Biochemist: The one histidine in this site catches my eye, with greasy and aromatic side chains around it. The target is a phage envelope protein from Legionella, and the binder is a 63-residue minibinder. Here are the chains.
Target sequence: MQNTPSNIAIKIKDLCVARAKSPGDFTEFTNQLMALGVIRQTYDVLEDSLYFYSKDTMLYRLALSETTNKANQTKFIFGDSLDEARVKNAIENLDTKKLSVFEFHRELAQAGIVYVSVFLNMKTIYYFGQDGKYFLEKY
Starting binder sequence: MELTILEVLQVIYGFFFWIKYFRVRNRPGFSEEEKEEIIKDKFEQFIKDVEEEAKKLEEELKQ

A model of the two together, with the target as the first chain:
């Protein structure tokens, strides 16, 4: 089978599943995603979904609600506006083991974050707020 | 092939672990060996947390 959109989606899925199950070189993982055409990943905090984009196409989407056949079950209280200080504090606590990734997810919602987007070519992470403001970090 | 609930949670929340991984890799003041130990420890914790969450969600869906 040639590299069609559905074939690319399967490759992205398999790559993500393999990476999530065992420790490994996440730099290599990132390079493999880029080789498949992924230039941006976006997590939708409300939807609890992860999107993989090329320049012109959504290549793959993963959402918990579609696996469970239920509406989004996450009941976070979202902040009305971007709380940059709270985001920065949550990042530090994630890095120091004071927060799990699930607790970090909740902190982002409470800090008013609706999207987290990684631009792979720019090595930049954007945290977009409910009020249209943003915070970024480079990696 | 369809993904299990565990696999979906591993991929979605693995996105946040991937972000954490690069912060550790870019942290000054640690040797590469120290960074690898930190990453391994954080990944082991991540795996346990995701497995626990998947079990809780599966139990909720049975009710």
């Amino acid at each position: 089978m040639q590299n069609t959109p559905s074939n690319i989606a399967i490759k992205i899925k398999d790559l993500c599943v393999a990476r999530a199950k065992s420790p490994g070189d996440f730099t290599e993982f990132t390079n493999q995603l880029m080789a498949l055409g992924v230039i941006r990943q976006t997590y939708d905090v409300l939807e609890d979904s992860l999107y993989f984009y090329s320049k012109d196409t959504m290549l793959y989407r993963l959402a918990l609600s579609e696996t469970t056949n239920k509406a989004n079950q996450t009941k976070f209280i979202f902040g009305d506006s971007l709380d940059e200080a709270r985001v920065k504090n949550a990042i530090e606590n994630l890095d120091t083991k004071k927060l799990s990734v699930f607790e970090f997810h909740r902190e982002l919602a409470q800090a008013g974050i609706v999207y987290v987007s990684v631009f792979l070519n720019m090595k930049t992470i954007y945290y977009f707020g409910q009020d249209g403001k943003y915070f970024l970090e480079k990696y | 092939m369809e993904l299990t609930i565990l696999e979906v949670l591993q991929v979605i929340y693995g996105f946040f672990f991937w972000i954490k991984y690069f912060r550790v890799r870019n942290r000054p003041g640690f040797s590469e060996e120290e960074k690898e130990e930190i990453i391994k420890d954080k990944f082991e914790q991540f795996i346990k947390d995701v497995e626990e969450e998947a079990k809780k969600l599966e139990e909720e869906l049975k009710q």

Structural biologist: That histidine is the target's H105, and the binder's first helix meets it with Y13 and F16. Along the same helix, F15 sits over the target's Y43, L50 and V118, while R23 pairs with the target's D95 and E137. The second helix lies across the target's F102, with D41 near the target's K97. Everything here, structures and outcomes alike, comes from computation; no experiment has tested it. A mutant becomes the running best only if the calculation favors it.

Biochemist: Then take the first mutant, I12W+N26S+F43L, with two replacements in helix 1 and one in helix 2.

Structural biologist: It is disfavored by the calculation, so the start remains the running best. I12 touches the target's Y43, and W12 spreads further, onto the target's L64, V101 and F104. S26 loses a light contact with the target's Y139, and L43 keeps P23 but not K21 or S22. The binder also shifts, and L9 leaves the target's L64. Perhaps the bulky indole forces that shift, but the three replacements can't be separated.

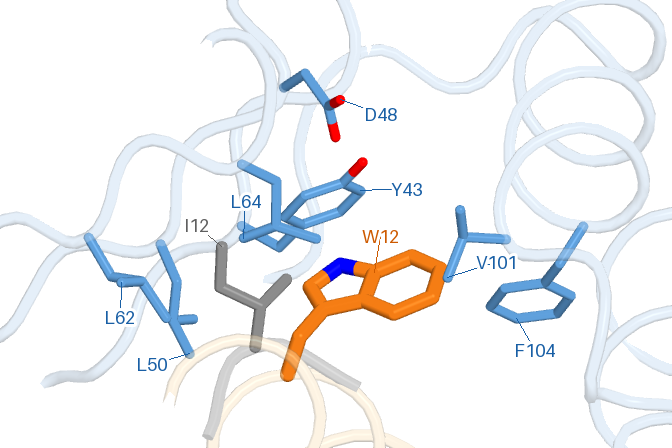
Close-up of I12W near the target's Y43, L64, V101 and F104, with the old side chain gray, the new one orange and the target's residues blue. Each close-up shows one of several predicted models, with close polar atoms joined by dashes; the discussion ignores those that don't recur across predictions.

Biochemist: Next is K42Q alone, in helix 2.

Structural biologist: This one is favored by the calculation and becomes the running best. K42 hydrogen-bonds to the backbone of the target's D95. Q42 keeps that bond and also rests against the target's K97. A likely reason is charge: a neutral amide sits beside a lysine more comfortably than another lysine does.

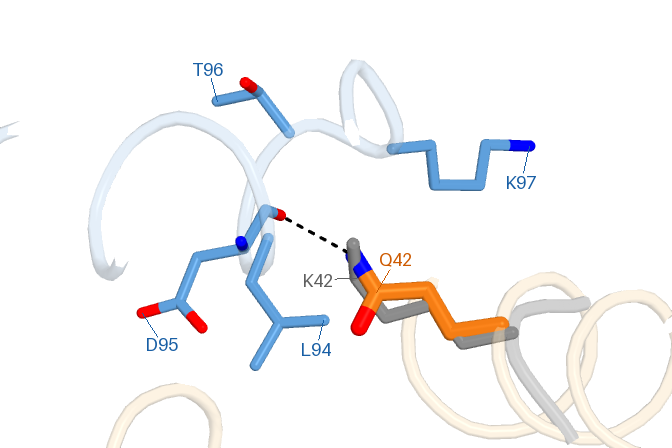
Close-up of K42Q beside the target's L94, D95, T96 and K97.

Biochemist: On that background, what about F46M, also in helix 2?

Structural biologist: The calculation strongly disfavors it. F46 lies against the target's V101, whereas M46 settles on nothing in the target. The binder's I12 also loses the target's A63 and L64. The flexible methionine probably fills the space less well than the phenylalanine ring.

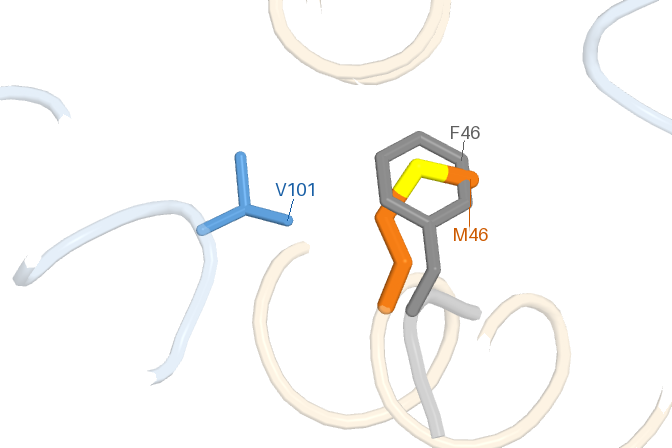
Close-up of F46M and the target's V101.

Biochemist: And F43M, a little earlier in that helix?

Structural biologist: It is neither favored nor disfavored, so K42Q stays the running best. F43 covers the target's S22 and P23; M43 keeps P23 and trades S22 for F26. One greasy side chain stands in for another, which may be why little changes.

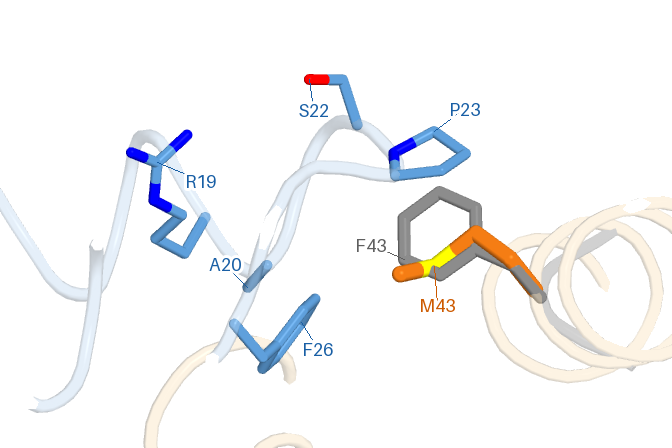
Close-up of F43M near the target's S22, P23 and F26.

Biochemist: E60S sits near the far end of helix 2. How does it fare?

Structural biologist: The calculation sees no real difference. Both E60 and S60 only graze the target's K70, so there is probably little interaction to lose here.

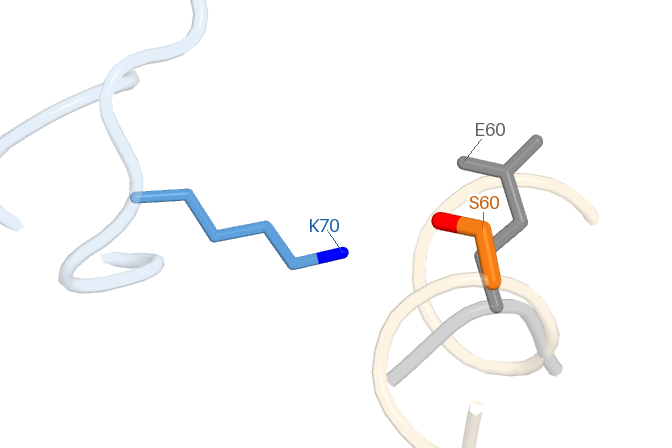
Close-up of E60S and the target's K70.

Biochemist: Now R23K, in helix 1, which keeps the positive charge.

Structural biologist: Even so, it is disfavored by the calculation. R23 forms salt bridges with both the target's D95 and E137 and lies along I91. K23 keeps I91 and E137 but gives up D95. Arginine's larger, branched charged group is likely better suited to serving two acids at once.

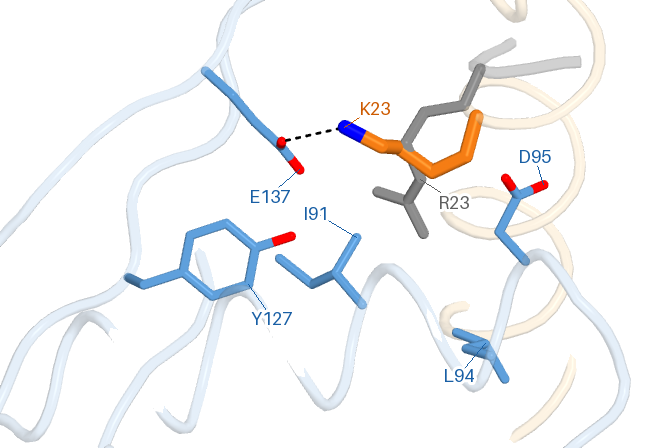
Close-up of R23K among the target's I91, D95 and E137.

Biochemist: The next mutant is I19L+F22G+R25K, all in helix 1.

Structural biologist: It comes out level with the running best, which is kept. L19 holds the target's I125 but drops V118. G22 merely brushes F26 and Y139, where F22 had covered both, along with T27. K25 gains a salt bridge with the target's D25, which R25 doesn't reach. That new charge pair may offset the lost greasy contact, though the trio hides each share.

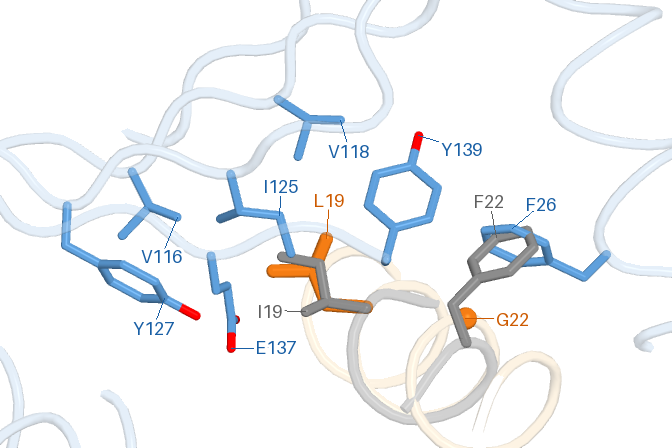
Close-up of I19L and F22G near the target's F26, V118, I125 and Y139.

Biochemist: W18T+K20L+F43W joins two helix 1 replacements to one in helix 2.

Structural biologist: Again the calculation finds no clear preference. W18 spans the target's F26, T30, Q41, V118 and L120; T18 retains only F26. L20 touches L94 and D95 just as K20 does, and W43 swaps S22 for A20 while keeping P23. The loss around position 18 looks large, and the contacts don't show plainly what makes up for it.

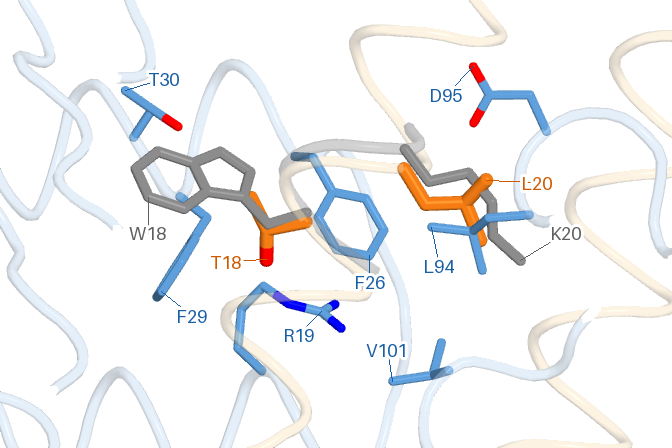
Close-up of W18T and K20L near the target's F26, T30, L94 and D95.

Biochemist: What does N26H do, at the end of helix 1?

Structural biologist: It makes no clear difference to the prediction. N26 only skims the target's Y139, and H26 rests on it more firmly. The ring-to-ring contact suits the chemistry, but one such contact at this spot seems to count for little.

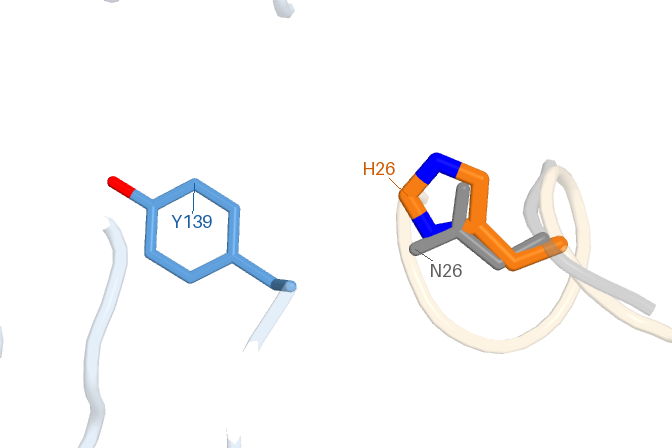
Close-up of N26H and the target's Y139.

Biochemist: Y21S, one helix turn before R25?

Structural biologist: It, too, is neither favored nor disfavored. Y21 lies on the target's F26, while S21 just skims F26 and G24. The binder's W18 gives up its hydrogen bond to the target's T30 but picks up R19. The tyrosine ring is probably not essential here.

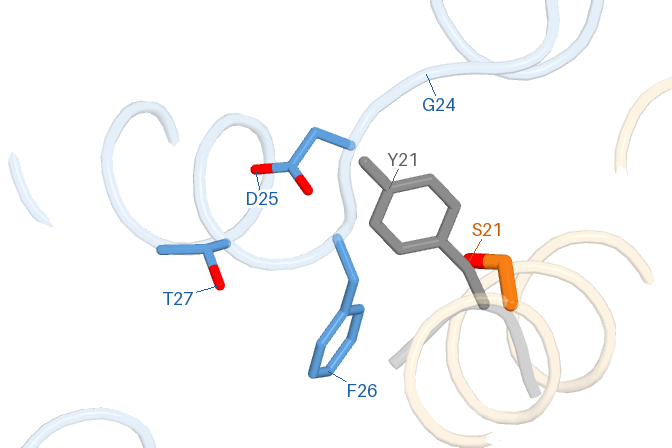
Close-up of Y21S near the target's G24 and F26.

Biochemist: K20M+Y21N+V50N makes two replacements in helix 1 and one in helix 2.

Structural biologist: The calculation favors this mutant, and all three replacements carry forward into the new running best. M20 keeps K20's contacts with the target's L94 and D95. N21 gives up F26 but hydrogen-bonds to the backbone of the target's G24. N50 stays on F102, as V50 did. The new hydrogen bond is a plausible contributor, but no variant isolates it.

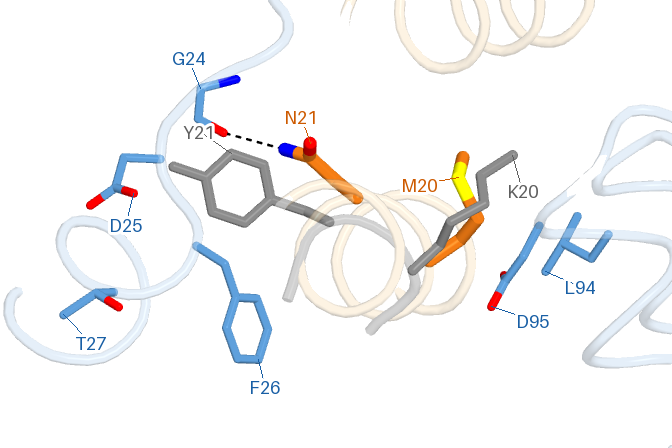
Close-up of K20M and Y21N near the target's G24, F26, L94 and D95.

Biochemist: Back to the histidine, then: Y13F takes away one hydroxyl.

Structural biologist: The calculation rates it about equal to the running best, which stays. Y13 hydrogen-bonds to the target's D48 and H105. F13 loses both bonds, yet it remains against F102 and H105 and adds V101. The ring's greasy contact may compensate for the missing polar ones.

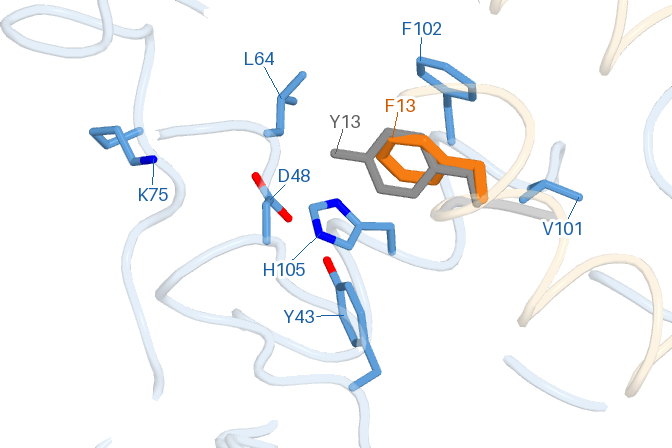
Close-up of Y13F near the target's D48, V101, F102 and H105.

Biochemist: V11I+F16Y+D49N touches both helices.

Structural biologist: That combination is disfavored by the calculation. I11 keeps the target's C16, V17 and L62, and N49 stays on F102. Y16 gains a hydrogen bond to H105 but leaves V116, while the binder's Y13 loses its own bond to H105. The contacts are nearly balanced, so they don't really explain the result.

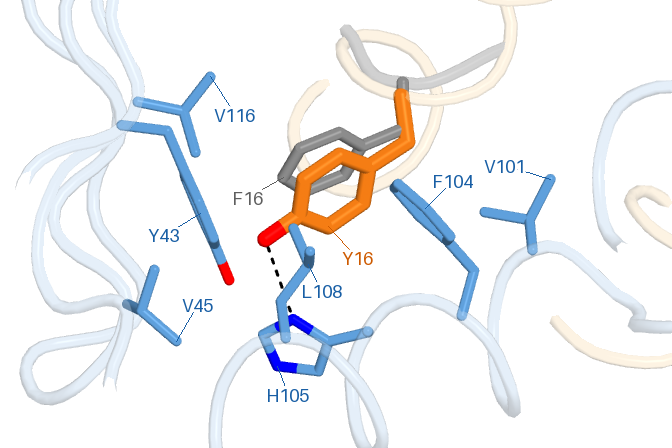
Close-up of F16Y near the target's Y43, H105, L108 and V116.

Biochemist: How about L9V+R27Q+E53D, spread over helix 1, the loop and helix 2?

Structural biologist: It is strongly disfavored. V9 still meets the target's L64, but Q27 loses R27's salt bridge with the target's E92, and D53 only grazes F102, where E53 lies firmly. Losing the charge pair is a reasonable suspect, though the three changes come together.

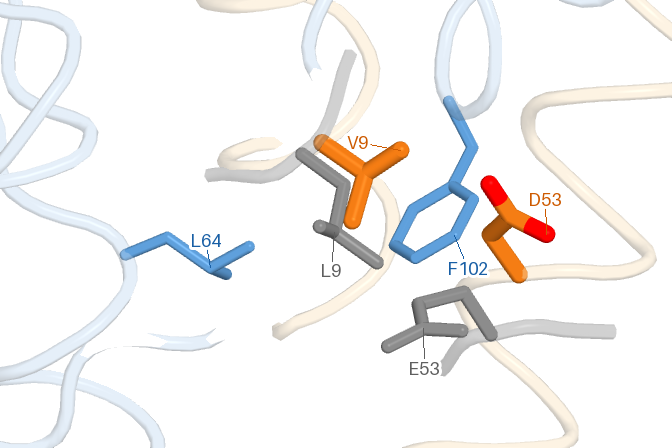
Close-up of L9V and E53D near the target's L64 and F102.

Biochemist: F30N is a single replacement in the loop.

Structural biologist: The calculation disfavors it. F30 has only a glancing touch on the target's D95 and T96, and N30 has none. So slight a contact hardly accounts for the drop, and the cause stays open.

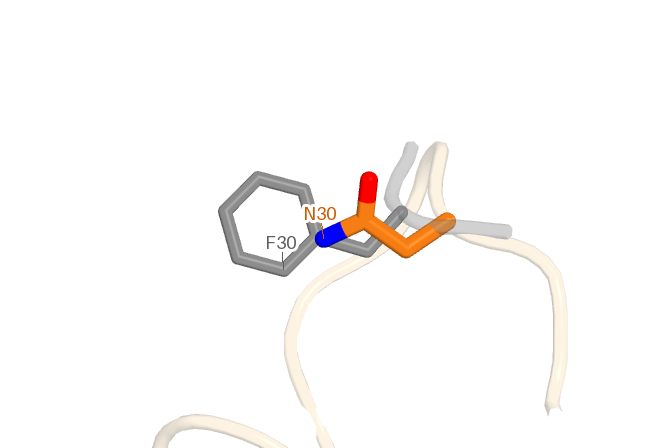
Close-up of F30N with the old binder laid onto the new pose, where no target residue is close enough to be drawn.

Biochemist: N50D puts a charge where the running best has an amide.

Structural biologist: It is strongly disfavored by the calculation. N50 rests on the target's F102, and D50 hardly meets it. A full negative charge is probably a poorer neighbor for that aromatic ring than a neutral amide.

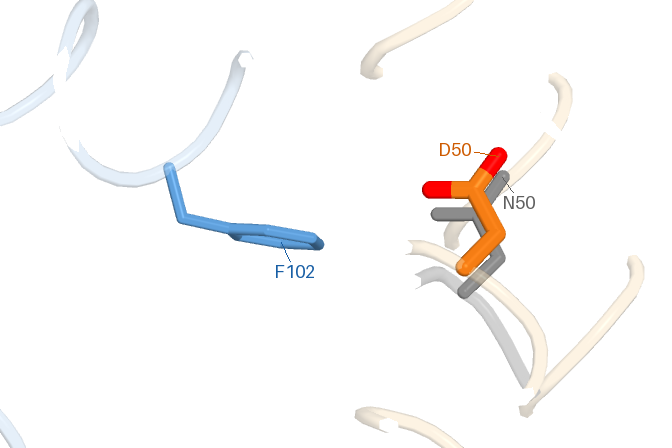
Close-up of N50D and the target's F102.

Biochemist: Then F15E+F16G+F46I, which changes three phenylalanines.

Structural biologist: This mutant is strongly disfavored as well. F15 fills a patch made by the target's Q41, Y43, L50, V116 and V118, which E15 only skims. G16 abandons Y43, F104, H105, L108 and V116, though I46 keeps V101. Charge and lost bulk in a greasy patch likely hurt, but the shares can't be divided.

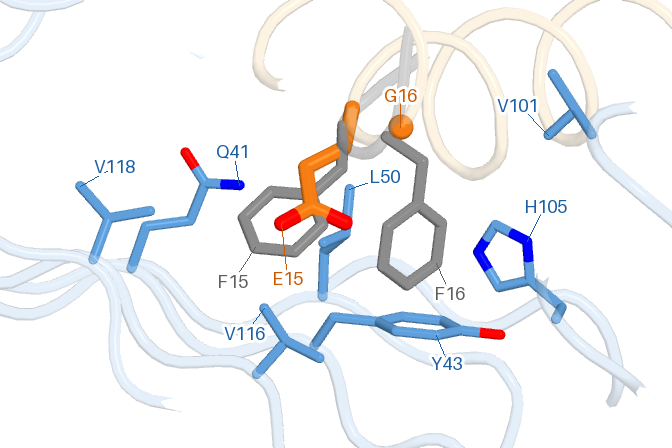
Close-up of F15E and F16G near the target's Y43, L50, H105, V116 and V118.

Biochemist: F16W+F17W+R27N goes the other way, toward larger rings.

Structural biologist: The calculation strongly disfavors this one too. W16 hydrogen-bonds to the target's H105 and reaches L94 and Y127, but leaves Y43. W17 keeps P23 and drops V101, while N27 loses the salt bridge with E92. The missing charge pair may weigh heavily, but the larger rings could matter too.

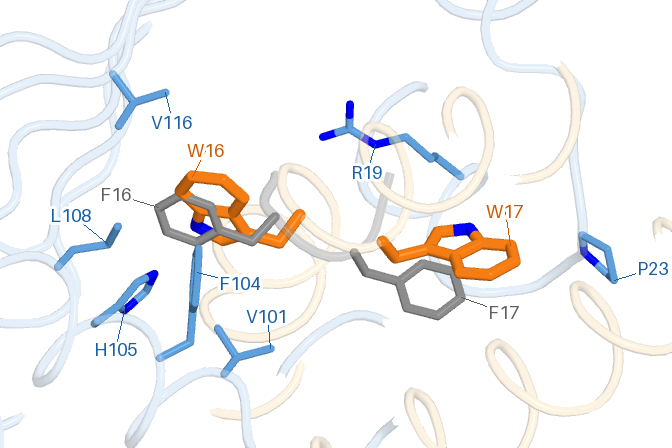
Close-up of F16W and F17W near the target's P23, V101, H105 and V116.

Biochemist: Last, D41W in helix 2.

Structural biologist: It is disfavored by the calculation. D41 forms a salt bridge with the target's K97; W41 still touches K97, but without an opposite charge to offer. That lost pairing is the likely reason.

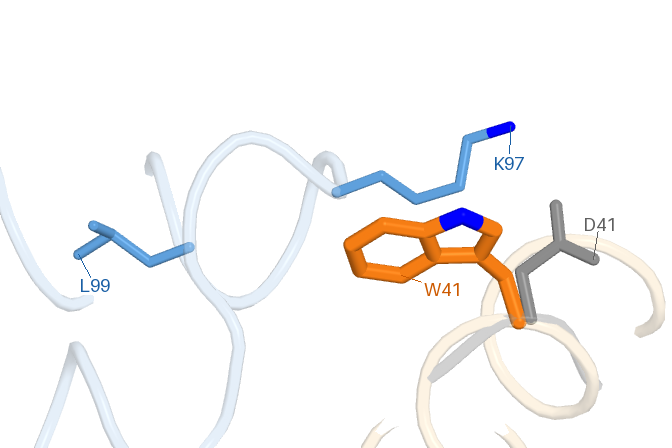
Close-up of D41W near the target's K97 and L99.

Biochemist: Which design stands at the end?

Structural biologist: The one carrying K42Q+K20M+Y21N+V50N, which the calculation strongly favors over the start.
Final binder sequence: MELTILEVLQVIYGFFFWIMNFRVRNRPGFSEEEKEEIIKDQFEQFIKDNEEEAKKLEEELKQ

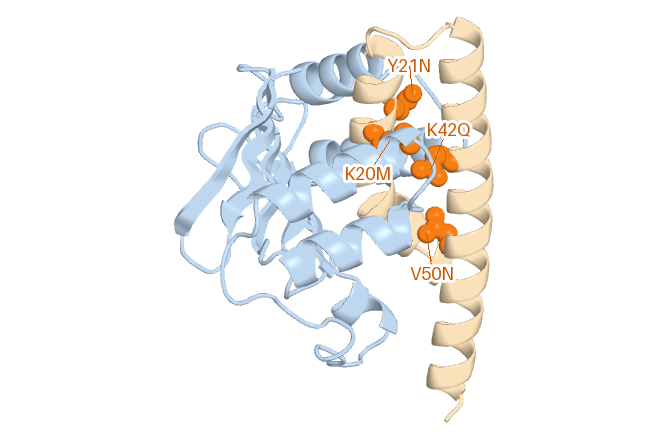
The whole final complex, with the target pale blue, the binder pale orange and the side chains that differ from the start shown as orange spheres.

Biochemist: So what does this target want from a binder?

Structural biologist: The predictions favor a greasy, aromatic face on helix 1. F15 and F16 fill the patch around the target's Y43, H105 and V116, and every mutant that changes F16 loses, though always alongside other replacements. On helix 2, F46 should stay a phenylalanine against V101, since methionine alone costs a great deal.

Charges need matching. R23 is better than lysine between D95 and E137, and D41 should keep an acid facing K97. R27 probably deserves its positive charge opposite E92, as both mutants lacking it do badly, but neither tests it alone. Position 42 prefers a neutral glutamine to a lysine beside K97.

Against F102, position 50 accepts asparagine, and aspartate is to be avoided. F30 is better kept than changed to asparagine, for reasons the contacts don't reveal. There is more freedom at Y13, where phenylalanine serves equally well, at F43, which tolerates methionine, and at N26 and E60, which tolerate histidine and serine.